Target, bacterial thiosulfate dehydrogenase [quinone] large subunit: MKFLAPYEGTIFGVMRILIGLLFMQHGLQKVFGLFGGMPPEAPIFVKWVAGLIELVGGAMVAAGFMTRIAAFLCSGLMAAAYFMAHFGEGFFPIENGGELSILYCWIFLLIAAHGAGKFSVDGDGA

Starting nanobody, numbered sequentially rather than by an antibody scheme: QVQLVETGGGLVQAGGSLRLSCAASGNIYHILRMGWYRQAPGKQRELVAAIKIGGTIIYADSVQGRFTISRDNAKNAVYLQMNSLTPEDTAVYFCNANLTFDPDSPYKFDYWGQGTQVTVSS

Here is the predicted structure of the unmutated complex.
Amino acid sequence: MKFLAPYEGTIFGVMRILIGLLFMQHGLQKVFGLFGGMPPEAPIFVKWVAGLIELVGGAMVAAGFMTRIAAFLCSGLMAAAYFMAHFGEGFFPIENGGELSILYCWIFLLIAAHGAGKFSVDGDGA
Amino acid sequence: QVQLVETGGGLVQAGGSLRLSCAASGNIYHILRMGWYRQAPGKQRELVAAIKIGGTIIYADSVQGRFTISRDNAKNAVYLQMNSLTPEDTAVYFCNANLTFDPDSPYKFDYWGQGTQVTVSS
């Protein structure tokens, strides 16, 4: 089945934009208190480290600006989220609630390895 | 903004039963573990029973076979059926939840209820 192969570049570009925007939502929540905001007892590093990576990194990935570096940082955050918040709750991700963290981690790592692709400030091939 | 609401404590005679309930509300992504701790006067708070997100149940040795924990995922609630109670079970029972509010945070949040008194008379 090869009928999607001509559209790989377009699919990648759209996926990168949407994944970046999804991540940016969490940054808006943490930094600006949108979507119900953060719990008031949250550590400051969650707001300013995780929140800024999500907000700025998510926006950069969505725009395709300095895409490889931004995606790599977002991937690192998701690895940290998995191991710090989920891994200890069970070995298998189906049992520890961390499947989405793993998926984000690898999607962002793929973006970092691939480059910005289509519909990007960096330009396709960067 | 996460709140734990406990119900079901009280006074009961030895050999009797009580059922505790706890429901979590607020902005929750996943409850990773939810359950009950207890603290008797002059003692440290100890785990009684907990359910992990994957379904694993943990009981303290002292309550194994007498207490049963269960959950209702639709209500974010856990229930502790306490049977064959003895005066040594007298304590304040605290609901506890360990949870996340999104998939992105490298941090787990701990929330505690206000506690409910369980008193077992001889």

All structures and binding effects here were computed by models, and none was measured.

## Round 1: positions 53 and 105

Swapping in Ile53→Leu/Ser105→Pro left the nanobody a weaker predicted binder than the starting design. In CDR2, Leu53 kept contact with the target's Asn96 and added Glu95. In CDR3, Pro105 rested against target Lys30 and Val46 but had no hydroxyl to maintain serine's hydrogen bond to Lys30. The binder's Asp102 also lost its salt bridge to that lysine. These polar losses may have outweighed the new packing.

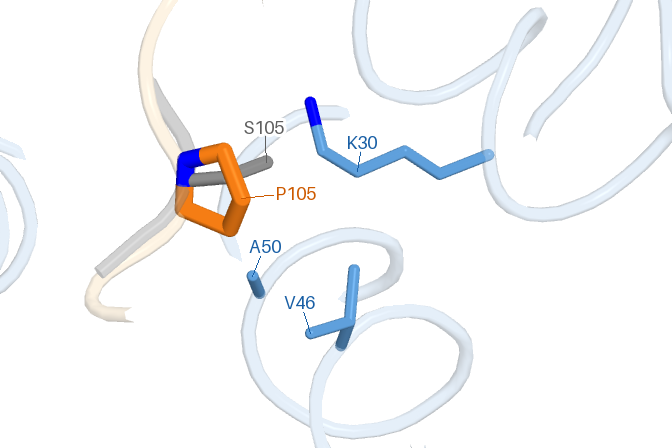
Ser105→Pro beside target Lys30, Val46 and Ala50, with the old side chain gray, the new one orange and target residues blue. The close-ups each come from a single predicted structure, whose polar contacts are dashed; the description keeps to bonds found in a majority of the models.

## Round 2: position 105

Ser105→Thr stabilized the modelled complex and became the current lead. Threonine preserved the hydrogen bond to target Lys30 while also packing against Lys30 and Val46. Nearby, the binder's Asp104 gained a salt bridge to Lys30 and a hydrogen bond to target His26. Adding a methyl group without giving up the hydroxyl probably suited this partly polar, partly hydrophobic site.

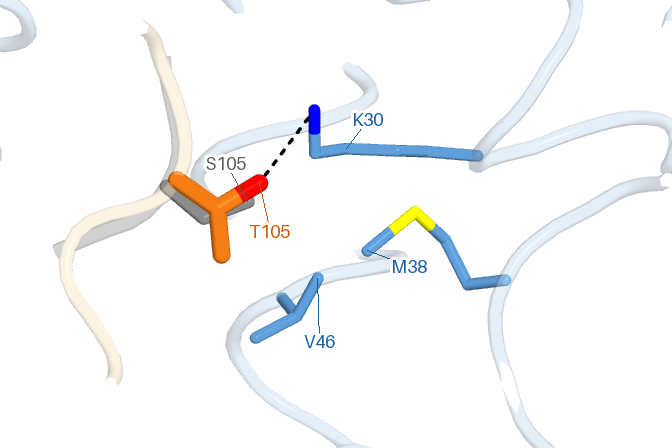
Ser105→Thr with target Lys30, Met38 and Val46.

## Round 3: positions 102 and 109

The binder bearing Asp102→Arg/Phe109→Tyr was predicted to engage the target far less tightly than the current lead. It could not be placed reliably, so its contacts are unknown. In the lead, Asp102 paired with target Lys30, and Phe109 lay against target Met38, Pro39 and Ala42. Putting a positive charge beside the lysine was a plausible cause, though the tyrosine may have contributed.

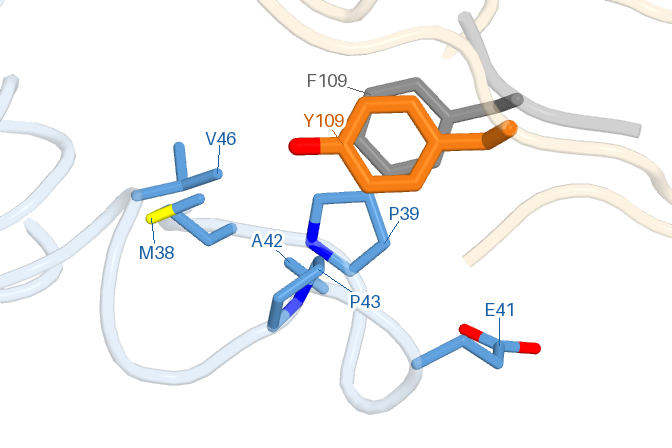
Phe109→Tyr with target Met38, Pro39, Glu41, Ala42, Pro43 and Val46.

## Round 4: positions 56 and 102

Thr56→Ile/Asp102→Arg seemed, in the prediction, to hurt binding badly. Position 56 in CDR2 went from having no consistent partner to touching target Glu95. Arg102 reached the target's His26 and hydrogen-bonded to Gln29, but the salt bridges from binder positions 102 and 104 to Lys30 both disappeared. This second large setback with Arg102 suggested that the region disfavored a cation, although arginine was never tested alone.

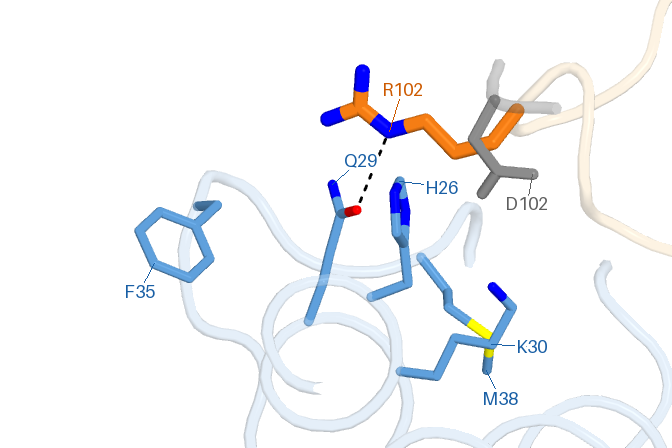
Asp102→Arg with target His26, Gln29, Lys30, Phe35 and Met38.

## Round 5: positions 52 and 100

Introducing Lys52→Asn/Thr100→Val gave a stronger predicted binder, and both mutations were carried forward. Lys52 in CDR2 had only grazed target Gly88 and Glu89, whereas the shorter asparagine hydrogen-bonded to the Glu89 backbone. Val100 in CDR3, like the threonine before it, hardly reached target Ala85 and His86. The new bond was the visible difference, but an effect of valine on the loop could not be excluded.

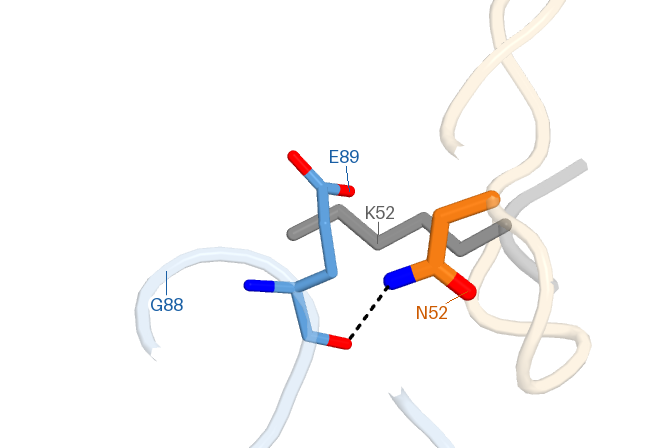
Lys52→Asn with target Gly88 and Glu89.

## Round 6: positions 104 and 111

Asp104→Asn/Tyr111→His greatly destabilized the modelled complex. Asn104 retained the hydrogen bond to target His26 and escaped the like charge of target Glu54, but gave up the Lys30 salt bridge. At the end of CDR3, Tyr111 had both packed against and hydrogen-bonded to target Glu41, which the shorter histidine scarcely reached. Either loss could have mattered.

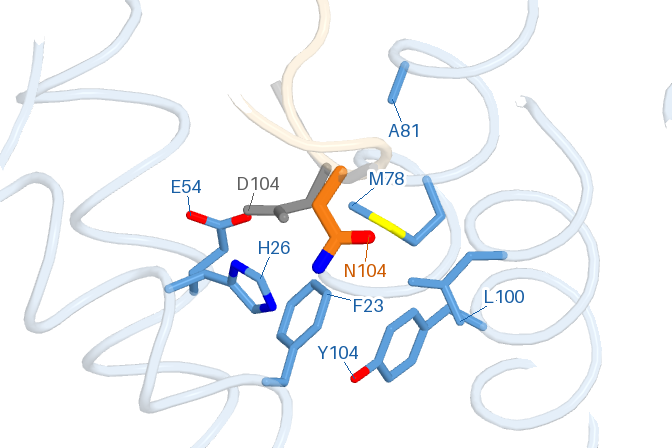
Asp104→Asn with target Phe23, His26, Glu54, Met78, Ala81, Leu100 and Tyr104.

## Round 7: positions 101 and 105

With Phe101→Ile/Thr105→Ser, the binder was expected to hold the target much less tightly than the current lead did. Ile101 kept contact with target Pro39 and added Met38. Ser105 still hydrogen-bonded to target Lys30 but no longer packed against it or Val46, undoing the gain of round 2. Losing the aromatic ring may have added to the cost, though the contacts did not show how.

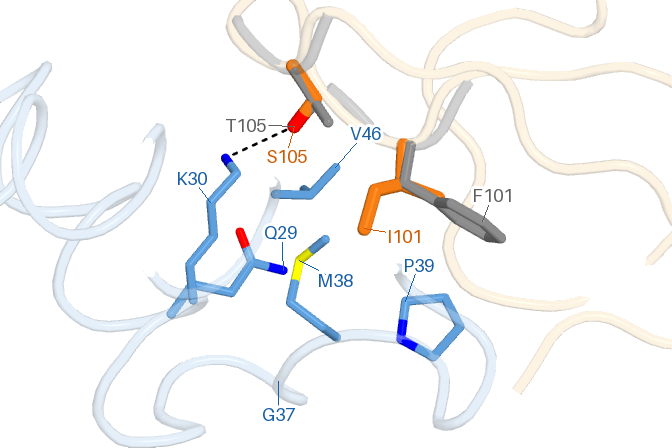
Phe101→Ile/Thr105→Ser with target Gln29, Lys30, Gly37, Met38, Pro39 and Val46.

## Round 8: positions 54 and 107

Gly54→Ala/Tyr107→Asp appeared to harm predicted binding severely. Ala54 in CDR2 touched target Glu95 but lacked glycine's backbone hydrogen bond to it. Tyr107 in CDR3 had rested on target Pro43, while aspartate only brushed Pro43, Val46 and Ala85. A short, charged side chain was probably a poor match for this nonpolar surface.

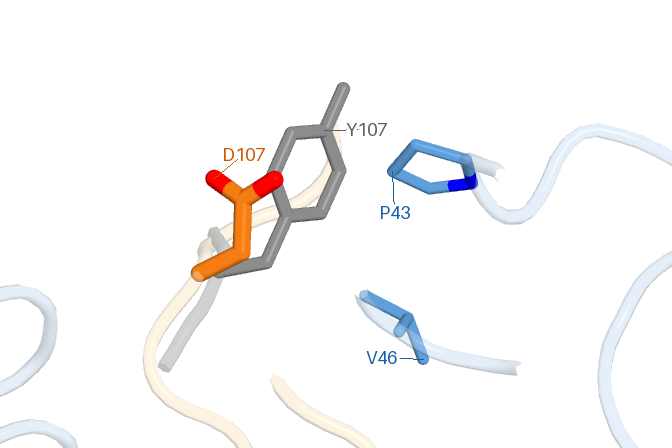
Tyr107→Asp with target Pro43 and Val46.

## Round 9: positions 54 and 109

Swapping in Gly54→Asn/Phe109→Trp weakened predicted binding. Asn54 traded glycine's backbone bond with target Glu95 for a hydrogen bond to the Glu89 backbone, and the binder's Asn52 lost its own bond there. Trp109 covered the same target residues as phenylalanine: Met38, Pro39 and Ala42. The larger ring thus found no new partner, while the two asparagines may have competed.

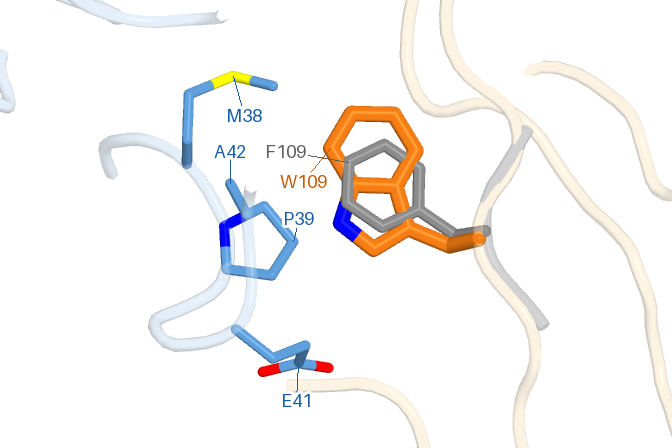
Phe109→Trp with target Met38, Pro39, Glu41 and Ala42.

## Round 10: positions 29 and 108

Tyr29→Asn/Lys108→Thr made the computed complex far less stable. In CDR1, Tyr29 had packed against target Leu100, whereas asparagine found no lasting contact. In CDR3, Thr108 still touched target Ala85 but, being short and neutral, could not replace lysine's salt bridge to Glu89. Both mutations removed an interaction, so the cost could not be assigned to one.

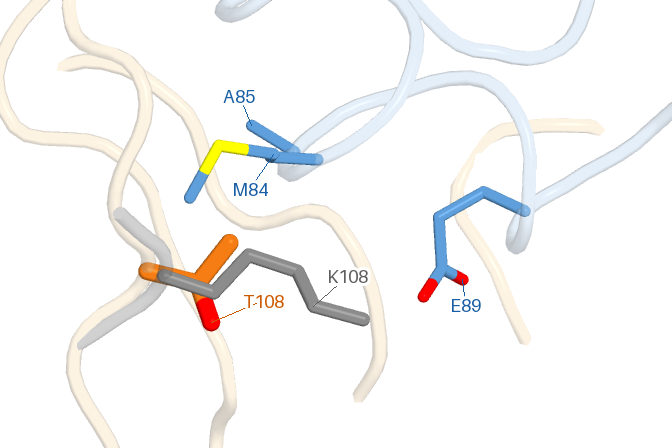
Lys108→Thr with target Met84, Ala85 and Glu89.

## Round 11: position 105

The binder carrying Thr105→Phe was predicted to engage the target less tightly than the current lead. The ring spread across the target's Lys30, Met38, Ala42, Pro43, Val46, Lys47 and Ala50. However, the hydrogen bond to Lys30 vanished, as did the salt bridge from the binder's Asp102. As with proline, extra packing apparently did not repay the loss of polar partners for this lysine.

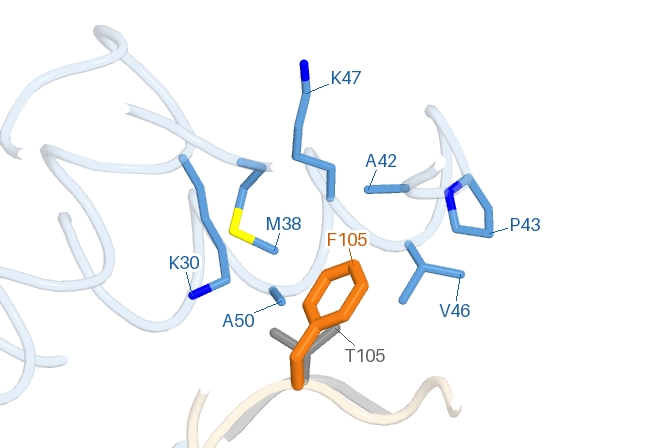
Thr105→Phe with target Lys30, Met38, Ala42, Pro43, Val46, Lys47 and Ala50.

## Round 12: positions 101 and 109

Phe101→Trp/Phe109→Tyr looked detrimental to binding in the model. Trp101 extended from target Pro39 onto Met38, while Tyr109 kept Pro39 and Ala42 but let go of Met38. The methionine essentially changed partners, and the contacts gave no clear reason for the decline.

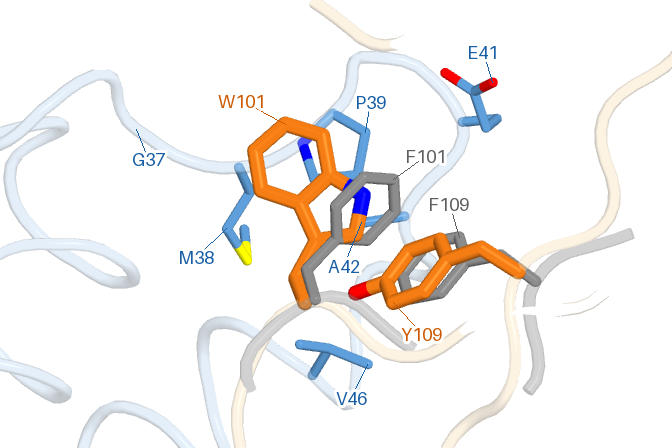
Phe101→Trp/Phe109→Tyr with target Gly37, Met38, Pro39, Glu41, Ala42 and Val46.

## Round 13: position 101

Phe101→Trp on its own also produced a weaker predicted binder. Beyond Pro39, the indole reached the target's Gln29, Lys30, Gly37 and Met38. Its binder neighbors lost ground: Asp104 its bond to His26, Thr105 its packing on Lys30, and Phe109 its contact with Met38. Asp102 also came near the like-charged target Glu54. The bulkier ring may have unsettled the rest of CDR3.

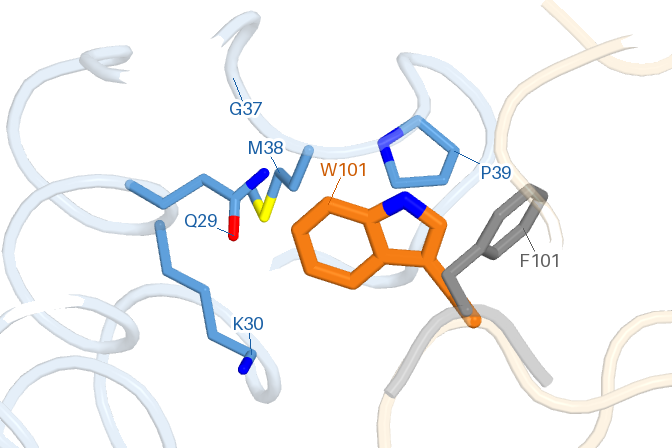
Phe101→Trp with target Gln29, Lys30, Gly37, Met38 and Pro39.

## Round 14: positions 32 and 104

Leu32→Tyr/Asp104→Pro sharply destabilized the predicted complex, leaving no trustworthy binding pose. In the current lead, Leu32 of CDR1 lay against target Glu89, and Asp104 bonded to target His26 and Lys30. Proline would remove those bonds and constrain the loop next to the binder's Pro103, while tyrosine might crowd Glu89. Neither explanation could be checked.

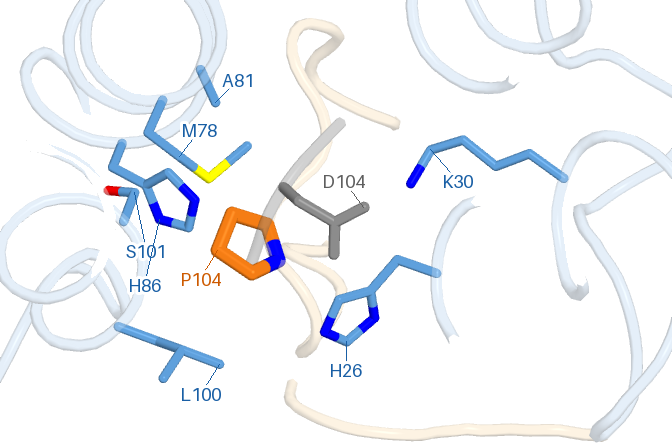
Asp104→Pro with target His26, Lys30, Met78, Ala81, His86, Leu100 and Ser101.

## Round 15: positions 106 and 107

The binder with Pro106→Trp/Tyr107→Trp was expected to bind far less tightly than the current lead. Trp106 retained proline's contacts with target Leu77, Ala80, Ala81 and Met84 and added Phe45. Trp107 spread from target Pro43 to Phe45 and Val46. Meanwhile, the binder's Asp104 lost its bond to His26, and Thr105 its packing on Lys30. Two bulky rings and the loss of proline's rigidity may have distorted the loop.

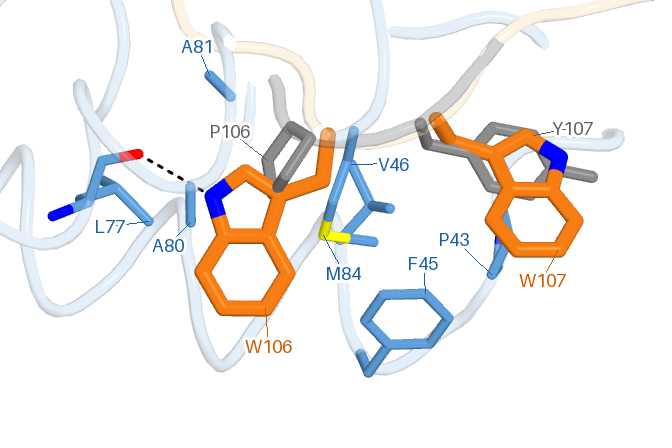
Pro106→Trp/Tyr107→Trp with target Pro43, Phe45, Val46, Leu77, Ala80, Ala81 and Met84.

## Round 16: positions 104 and 108

Asp104→Ile/Lys108→Arg seemed to help predicted binding, and both mutations were kept. Ile104 gave up aspartate's bonds to target His26 and Lys30, but removed the charge near target Glu54 and packed against the target's His26, Met78, Leu100 and Tyr104. This largely hydrophobic pocket may suit a nonpolar side chain better than aspartate or asparagine. Arg108 maintained the Ala85 contact and Glu89 salt bridge and added packing against Glu89. CDR1 also formed new hydrogen bonds to the target backbone at Glu95 and Gly97, while Gly54 lost its bond to Glu95. Neither mutation could be credited alone.

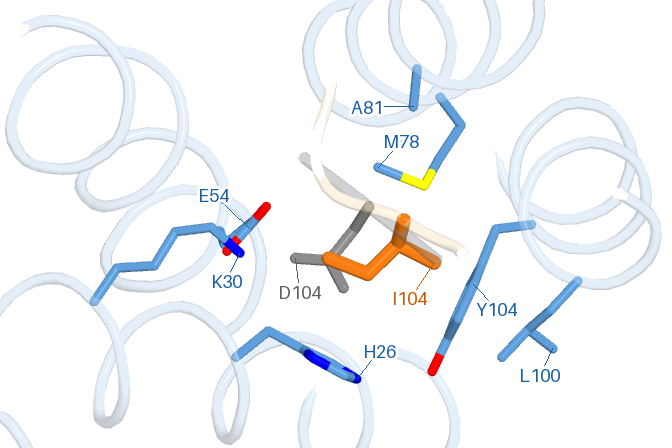
Asp104→Ile with target His26, Lys30, Glu54, Met78, Ala81, Leu100 and Tyr104.

## What the predictions favor

The best design carried Lys52→Asn/Thr100→Val/Asp104→Ile/Ser105→Thr/Lys108→Arg. Its interface was modelled with confidence, and its predicted binding was far better than that of the starting nanobody.

Final sequence: QVQLVETGGGLVQAGGSLRLSCAASGNIYHILRMGWYRQAPGKQRELVAAINIGGTIIYADSVQGRFTISRDNAKNAVYLQMNSLTPEDTAVYFCNANLVFDPITPYRFDYWGQGTQVTVSS

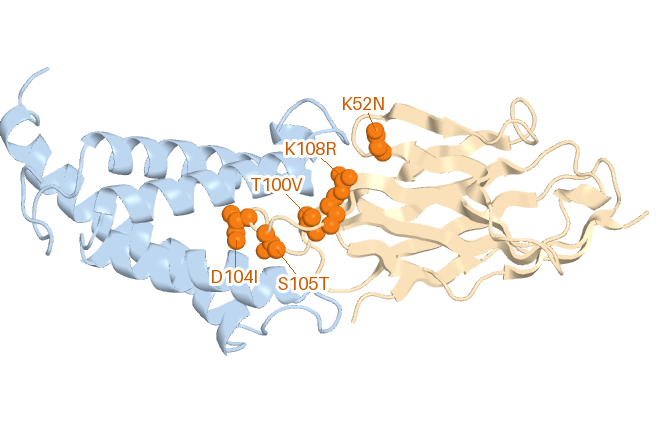
The whole final complex, with the target pale blue, the binder pale orange and side chains that differ from the start as orange spheres.

CDR3 carried most of the interface. The best-supported preference was a small side chain with both a hydroxyl and a methyl at binder position 105, to hydrogen-bond to and pack against target Lys30. On evidence from paired mutations, the predictions also favored a branched hydrophobic residue at 104 for the pocket around target Met78 and Leu100, and a long cation at 108 for target Glu89.

The remaining CDR3 contacts were best left in place: Pro106 against the target helix from Leu77 to Met84, and the aromatic Phe101, Tyr107, Phe109 and Tyr111 along target Pro39 to Val46, with Tyr111 bonding to Glu41. In CDR2, Asn52 and Gly54 ended up bonded to the Glu89 backbone. In CDR1, Arg33 paired with the Glu89 side chain, while Tyr29 and His30 held the target's Glu95–Gly97 loop.

The predictions argued against larger rings at binder positions 101 and 105. Less certainly, since these were only tried in pairs, they disfavored arginine at 102, proline at 104, aspartate at 107, replacing Gly54, and tryptophan at 106, 107 or 109. Extra contact surface was not enough when it came at the expense of neighboring interactions.